Student: The target is three-prime repair exonuclease 1 isoform X1, from ants (Formicidae): MEIKTFIFFDLETTGLIKEKIMPRITEIALVAVSRESIFNCNKNSIPRLLSKLVLPVNPQTMIPPIVEDMTKLYNDDMQLVQPFEIEVYELIISFLQRFSPPICFVAHNGNKFDYPIFLAELACINKDQKYRTC

The starting nanobody is: QVQLQESGGGLVQSGGSLRLSCAASRNLSSLLGLGWYRQAPGNQRELVASIYADGGTNYVDSVKGRFTISRDIAENTVYLQMNSLNPEDTAVYYCKGFFIEKTRFGVYWGKGTQVTVSS

Computed backbone of the complex, before any changes:
């Protein structure tokens, strides 16, 4: 079945994946573009986005100062937002449900970076904090 | 940012074939879509074939069954295979790519390659 909605997926994190240590998410960006709008723009204009969701996320760990400078996501600010728990997940799902399926995710380095990190956060949601090993 | 370079144009007899290439200077994984356009003298530039991030393709009626758009992710290149060419296909062919980076959509054109089909 032909994809009707493309979702650009991008993460900011506390760092890179090093050995077996997964970084924590500091920001999730989702940009929705309809398949039809990509080539309906015949002039020098950029296709109109369906919608955009940018969620800052409390990583529940220190953001290294060099990463703070690079991303402009600061430790003091991240304490003011929710961590990656069920409410953040539900916001993302509700956002995605606004668009016509089938949906295709597009990420710059998704298989090696964005998707593994996102899946790791999802795995942690389903555990009681008392018993979580995340 | 992104540079697109077309190649493979030239002169060909009616009924012949050509394969155009559109080489991208960066990974196609951030490509939302790429279209081949053509412009004959005195006409507006028109889309003839497109490929999307999911690998799906579209063609205008005048080229369906004759043209095939495809991509090679390893080579960062999108191709347009043109078969059964006729003089009406004579035009400058351009590729146009739509890339996204950090929530911003970027639009890039190649410089074009001439295709001439002799009768």
């Amino acid at each position: 079945m032909e994809i009707k909605t493309f979702i650009f997926f991008d993460l900011e994190t506390t760092g890179l994946i090093k050995e077996k240590i997964m970084p924590r998410i500091t920001e999730i960006a989702l940009v929705a573009v309809s398949r039809e709008s990509i080539f309906n723009c015949n002039k020098n204009s950029i296709p109109r986005l369906l919608s955009k969701l940018v969620l800052p996320v409390n990583p529940q760990t220190m953001i290294p100062p060099i990463v703070e400078d690079m991303t402009k996501l600061y430790n003091d600010d991240m304490q003011l937002v929710q961590p990656f728990e069920i409410e953040v997940y539900e916001l993302i799902i509700s956002f995605l449900q606004r668009f016509s399926p089938p949906i295709c995710f597009v990420a710059h380095n998704g298989n090696k970076f964005d998707y593994p990190i996102f899946l790791a956060e999802l795995a942690c949601i389903n555990k009681d904090q008392k018993y979580r090993t995340c | 940012q992104v540079q697109l370079q077309e190649s493979g144009g030239g002169l060909v007899q009616s009924g012949g074939s050509l394969r155009l290439s559109c080489a991208a200077s960066r990974n196609l994984s951030s490509l939302l879509g790429l279209g081949w356009y053509r412009q004959a003298p005195g006409n507006q530039r028109e889309l003839v074939a497109s490929i999307y991030a999911d690998g799906g393709t579209n063609y205008v009626d005048s080229v369906k069954g004759r043209f095939t758009i495809s991509r090679d992710i390893a080579e960062n290149t999108v191709y347009l295979q043109m078969n059964s060419l006729n003089p009406e296909d004579t035009a400058v062919y351009y590729c146009k790519g739509f890339f996204i980076e950090k929530t911003r959509f970027g639009v890039y054109w190649g410089k074009g390659t001439q295709v001439t089909v002799s009768s």

Where do they meet?

Tutor: On a largely hydrophobic site. Numbering each chain sequentially, the binder's CDR2 sets Y52 against target F6, R35, I38 and F39. In CDR3, F98 meets target I38, F39 and P47, I100 meets F8 and V31, and F105 meets I46 and P47. CDR1 lies near target V106 and H108. All structures and binding effects here are computed, so experiments might disagree.

Student: What do G35I, I100V and F105W do in the first round?

Tutor: They are predicted to diminish binding. Binder G35 in CDR1 originally grazes target F39, while I100 and F105 cover hydrophobic patches. The variant cannot be placed reliably, so its contacts offer no explanation.

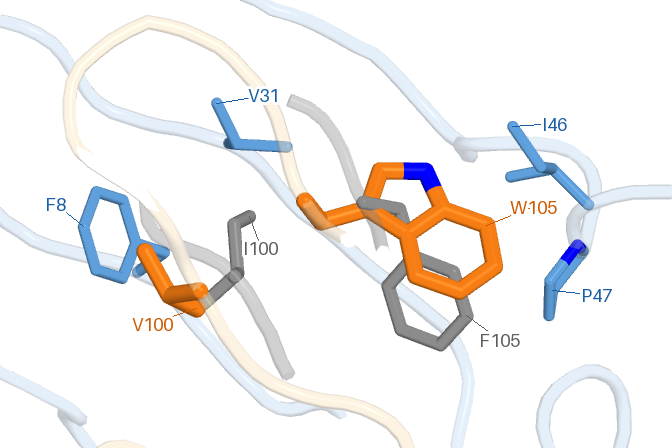
F105W and I100V overlaid on the earlier pose, with old side chains gray, new ones orange, and target F8, V31, I46 and P47 blue. Throughout, dashed lines are the polar contacts of just the one model drawn; only those that persist from model to model count as bonds in the text.

Student: And Y52T with I100L?

Tutor: This pair is also predicted to diminish binding. No dependable pose emerges, though threonine plausibly cannot replace the ring lying against target F6, R35, I38 and F39.

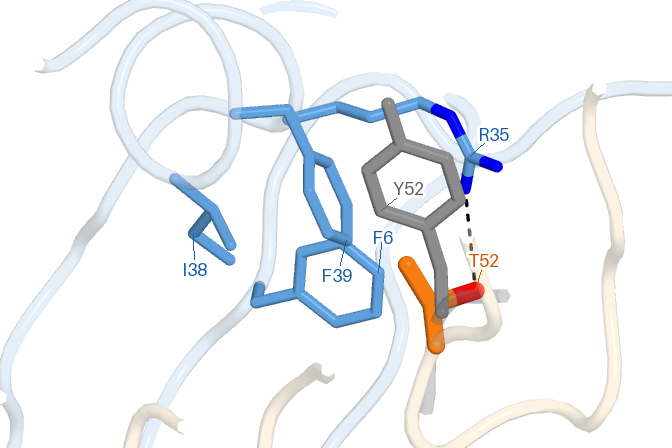
Y52T beside target F6, R35, I38 and F39.

Student: What about L28I and K96R?

Tutor: They are predicted to boost binding greatly, and become the running best. In CDR3, K96 has no steady partner, whereas R96 hydrogen-bonds to the backbone of target S45. Binder position 28 makes no lasting contact either way, so arginine's longer reach is the likelier cause, though it is not isolated.

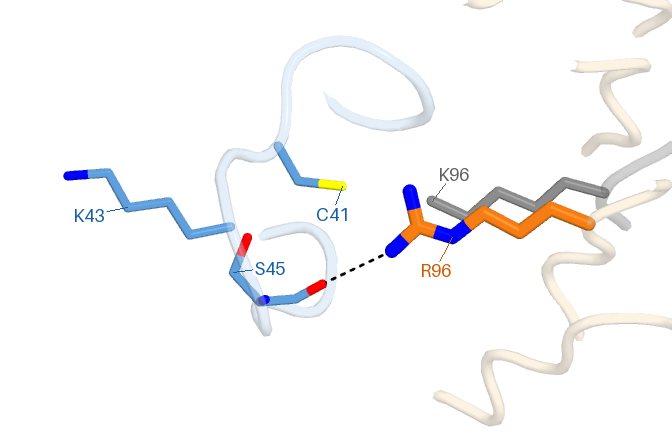
K96R near target C41, K43 and S45.

Student: What comes of adding L34M and F105M?

Tutor: A predicted boost to binding, so both join the running best. Binder residue 34 still only brushes target F39, and M105 touches V33, I46, P47 and L49, just as F105 does by this stage. Flexible methionine may fit that patch better, but the unchanged contacts leave the gain unexplained.

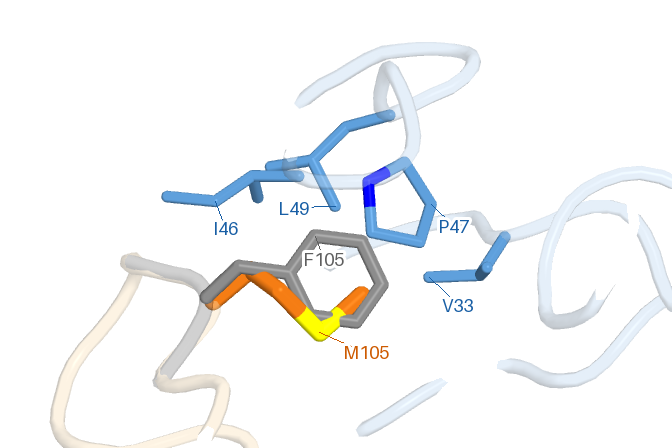
F105M among target V33, I46, P47 and L49.

Student: How do Y52F, N58D and V107A fare?

Tutor: Together they are predicted to boost binding, and all carry forward. F52 keeps the tyrosine's partners. Binder position 58, previously idle, now forms a salt bridge with target R35 despite nearby, like-charged E2, while binder D54 loses its own. Binder A107 largely withdraws from target I46, and framework Y37 gains target F39. No single mutation can take the credit.

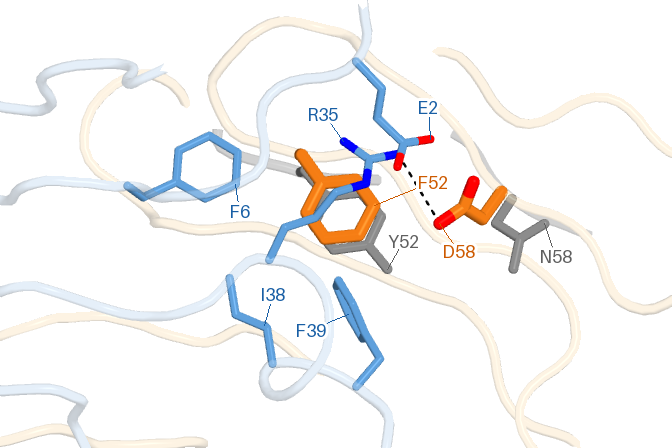
Y52F and N58D with target E2, F6, R35, I38 and F39.

Student: What happens with M34L, R96K and F98L?

Tutor: The prediction is diminished binding. L98 loses target C41, and framework Y37 and W109 lose, respectively, contact with target F39 and a hydrogen bond to K43. Here K96 keeps the bond to target S45, so that bond does not require arginine. The missing ring at 98 is a plausible cause.

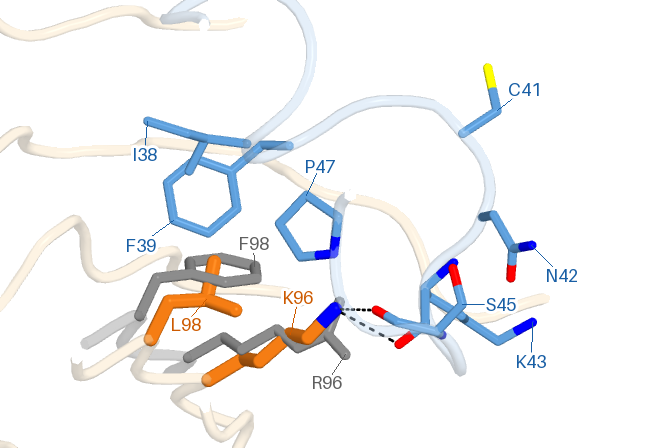
F98L and R96K near target I38, F39, C41, S45 and P47.

Student: And a round of F52Y, D54E and M105W?

Tutor: It is predicted to diminish binding sharply. Yet E54 gains a salt bridge to target R35, and W105 reaches target I38 and hydrogen-bonds to the P47 backbone. Meanwhile, binder I100 loses target V31 and Y37 loses F39. Perhaps the larger side chains unsettle their neighbors, but the contacts don't clearly explain the drop.

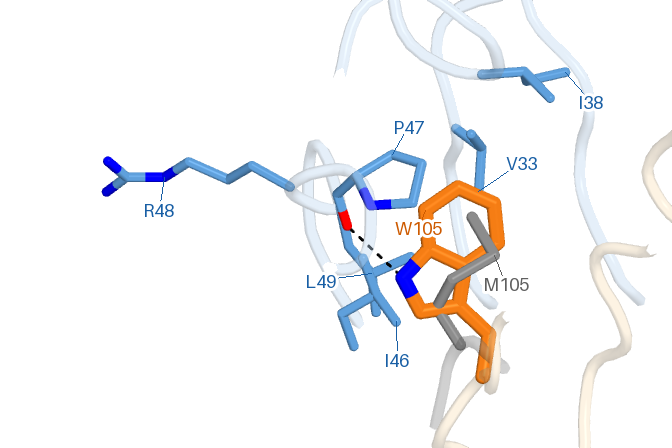
M105W among target V33, I38, I46, P47 and L49.

Student: What of A53W, D54V and I100T?

Tutor: Predicted binding is greatly diminished, with no trustworthy pose. In the running best, A53 sits against target F6 and V106, D54 against I3 and F6, and I100 against F8 and V31. Tryptophan may crowd the site, and polar threonine may suit that greasy strand surface poorly.

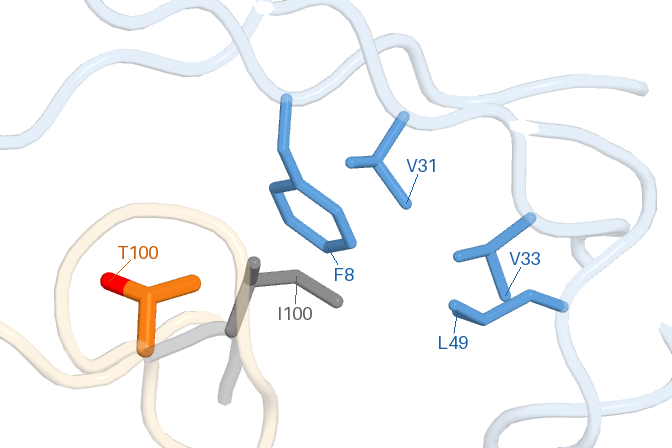
I100T beside target F8, V31, V33 and L49.

Student: How about S30N, G33L and F98L?

Tutor: These are predicted to diminish binding strongly. In CDR1, N30 settles against target H108 and L33 against I38, but L98 retains only P47, giving up I38, F39 and C41. Binder Y37 and S50 also leave target F39. Leucine in place of glycine may wedge the surfaces apart.

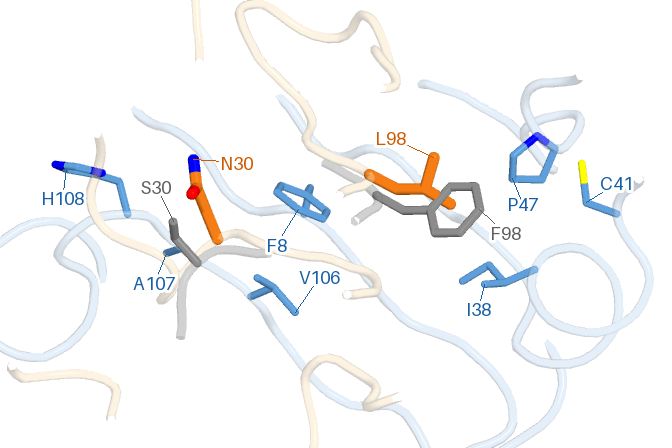
F98L and S30N with target I38, C41, P47 and H108.

Student: What do F98W and I100L give?

Tutor: Much diminished binding, by the prediction. L100 keeps target F8 and V31, but W98 loses F39 and C41, and binder Y37 and S50 again lose F39. New hydrogen bonds to the target backbone at C41 and N42 apparently cannot compensate for a ring that may be too large.

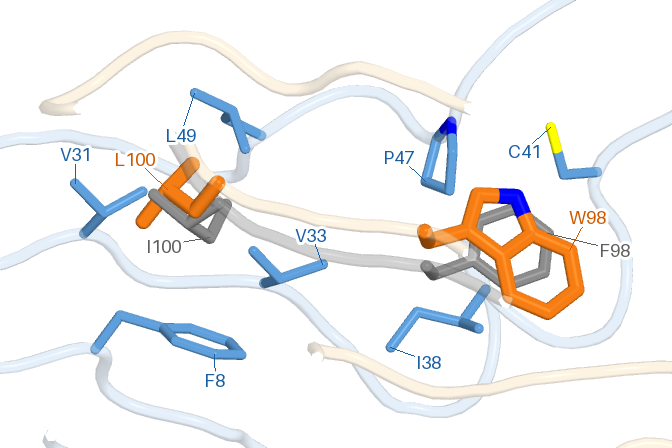
F98W and I100L near target F8, V31, I38, C41 and P47.

Student: And S30I with D54V?

Tutor: They are predicted to diminish binding severely. Binder S30 ordinarily skims target F8, V106, A107 and H108, and D54 rests on I3 and F6. Both become branched and hydrophobic, but without a reliable pose the cause stays open.

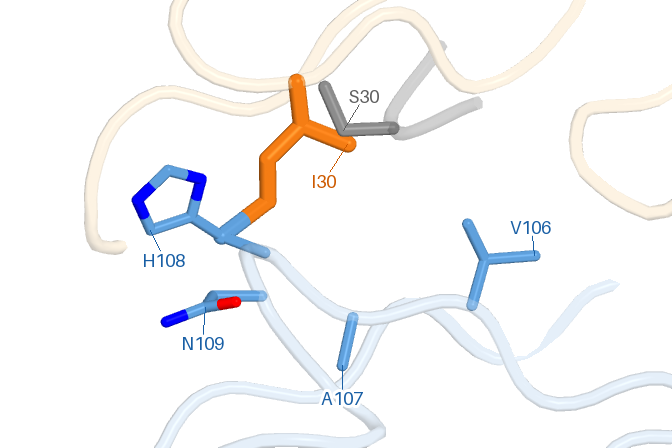
S30I beside target V106, A107, H108 and N109.

Student: What about F52I, F98W and I100W?

Tutor: Binding is expected to diminish greatly, and the variant's placement is uncertain. It removes the ring against target F6 and enlarges the side chains facing P47 and V31, which may spoil the fit even though all remain hydrophobic.

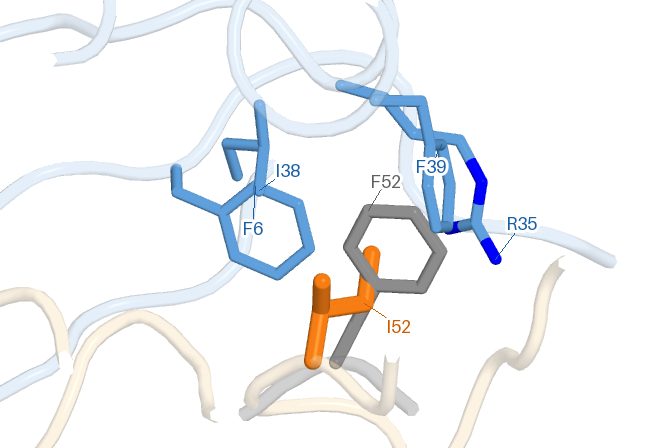
F52I with target F6, R35, I38 and F39.

Student: How does S29Y with G106L turn out?

Tutor: It is predicted to diminish binding. Y29 trades a light touch on target V106 for contact with H108, while binder L106 loses glycine's faint contact with target I46. CDR3 may need that glycine's flexibility, though the contacts say little.

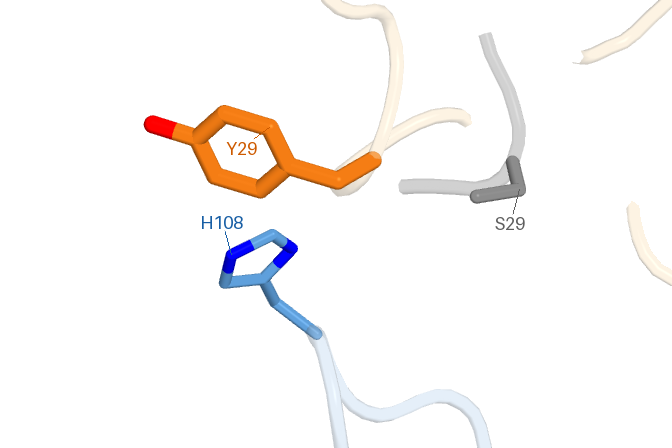
S29Y near target H108, with the old binder overlaid on the new pose.

Student: And S29Y with G33A?

Tutor: That pairing is predicted to diminish binding steeply. Y29 only grazes target H108, while A33 presses on target I38 and F39, where glycine merely brushed F39. Taken with G33L, this suggests that binder position 33 has little room, although neither mutation appears alone.

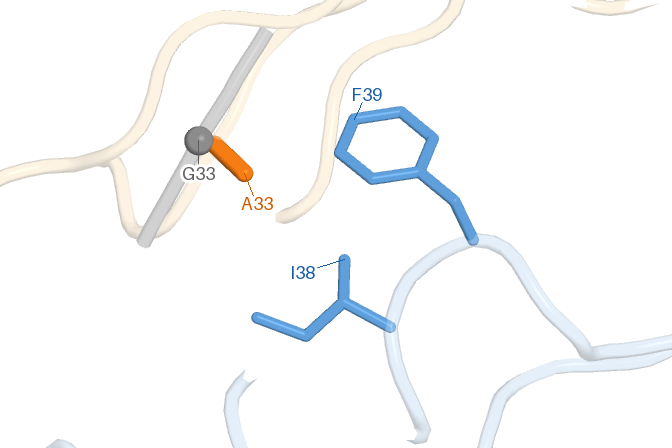
G33A beside target I38 and F39.

Student: What follows from L32D and M105A?

Tutor: Modelled binding diminishes greatly, and the pose shifts. D32 leaves target V33 for F8 and a hydrogen bond to H108. A105 keeps only P47 from methionine's patch, and binder F52 loses target R35 and I38. The larger hydrophobic side chains probably help hold the nanobody in register.

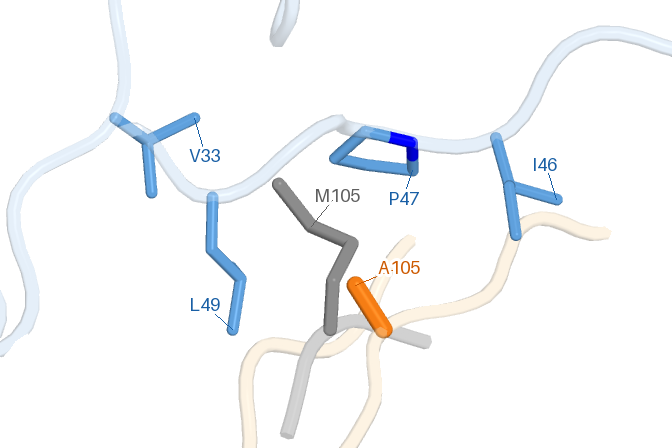
M105A among target V33, I46, P47 and L49.

Student: What about S30L, F98D and I100H?

Tutor: They are predicted to diminish binding heavily, leaving no credible pose. Aspartate would put a charge where F98 meets target I38, F39, C41 and P47, and histidine a polar ring against F8 and V31. Burying either is probably costly.

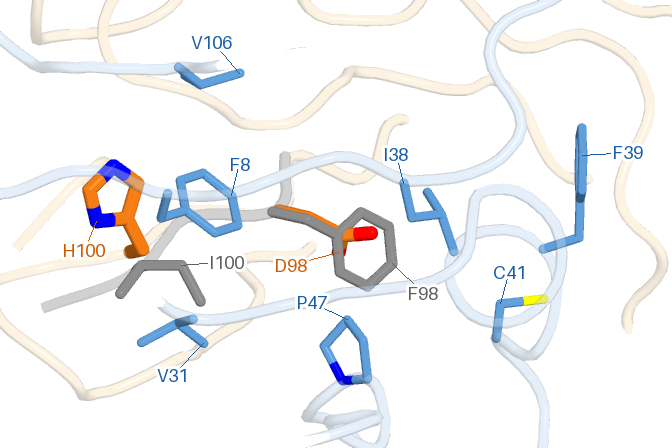
F98D and I100H with target F8, V31, I38, F39, C41 and P47.

Student: And F52Y, F98I and T103N?

Tutor: This round is predicted to diminish binding. Binder Y52 keeps the same partners, and N103 preserves threonine's contact with target V31 and backbone hydrogen bond to target K52. I98 loses target F39 and C41, making it the likeliest cause.

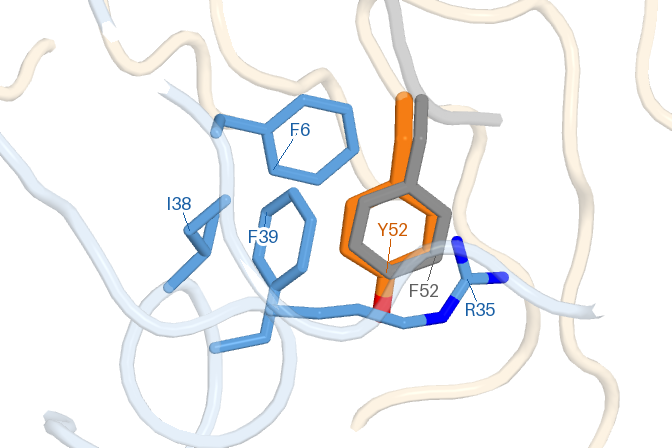
F52Y beside target F6, R35, I38 and F39.

Student: Which design comes out best overall?

Tutor: The one carrying L28I, L34M, Y52F, N58D, K96R, F105M and V107A. These are predicted to boost binding greatly over the start, with a confidently modelled interface. Its sequence is: QVQLQESGGGLVQSGGSLRLSCAASRNISSLLGMGWYRQAPGNQRELVASIFADGGTDYVDSVKGRFTISRDIAENTVYLQMNSLNPEDTAVYYCRGFFIEKTRMGAYWGKGTQVTVSS

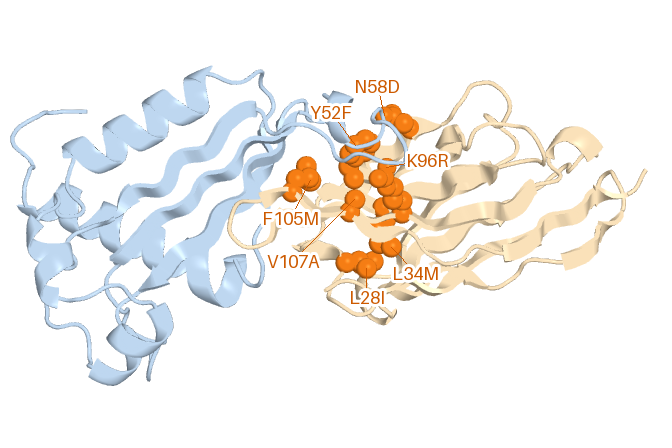
The final complex, with the target pale blue, the binder pale orange, and side chains that differ from the start as orange spheres.

Student: So what does this target want from a binder?

Tutor: The predictions favor closely fitted hydrophobic side chains: phenylalanines at binder 52 and 98 around target I38 and F39, isoleucine at 100 against target F8 and V31, leucine at 32 against target V33, and methionine at 105 across target V33, I46, P47 and L49. Around that core, they favor binder R96 bonding to the target S45 backbone and binder D58 pairing with target R35.

They disfavor resizing binder F98, putting polar groups at 32, 98 or 100, using alanine or tryptophan at 105, and replacing glycine at 33 or 106. Because the mutations come in groups, these preferences are inferences, but extra contacts repeatedly fail to improve predicted binding when the core's packing is disturbed.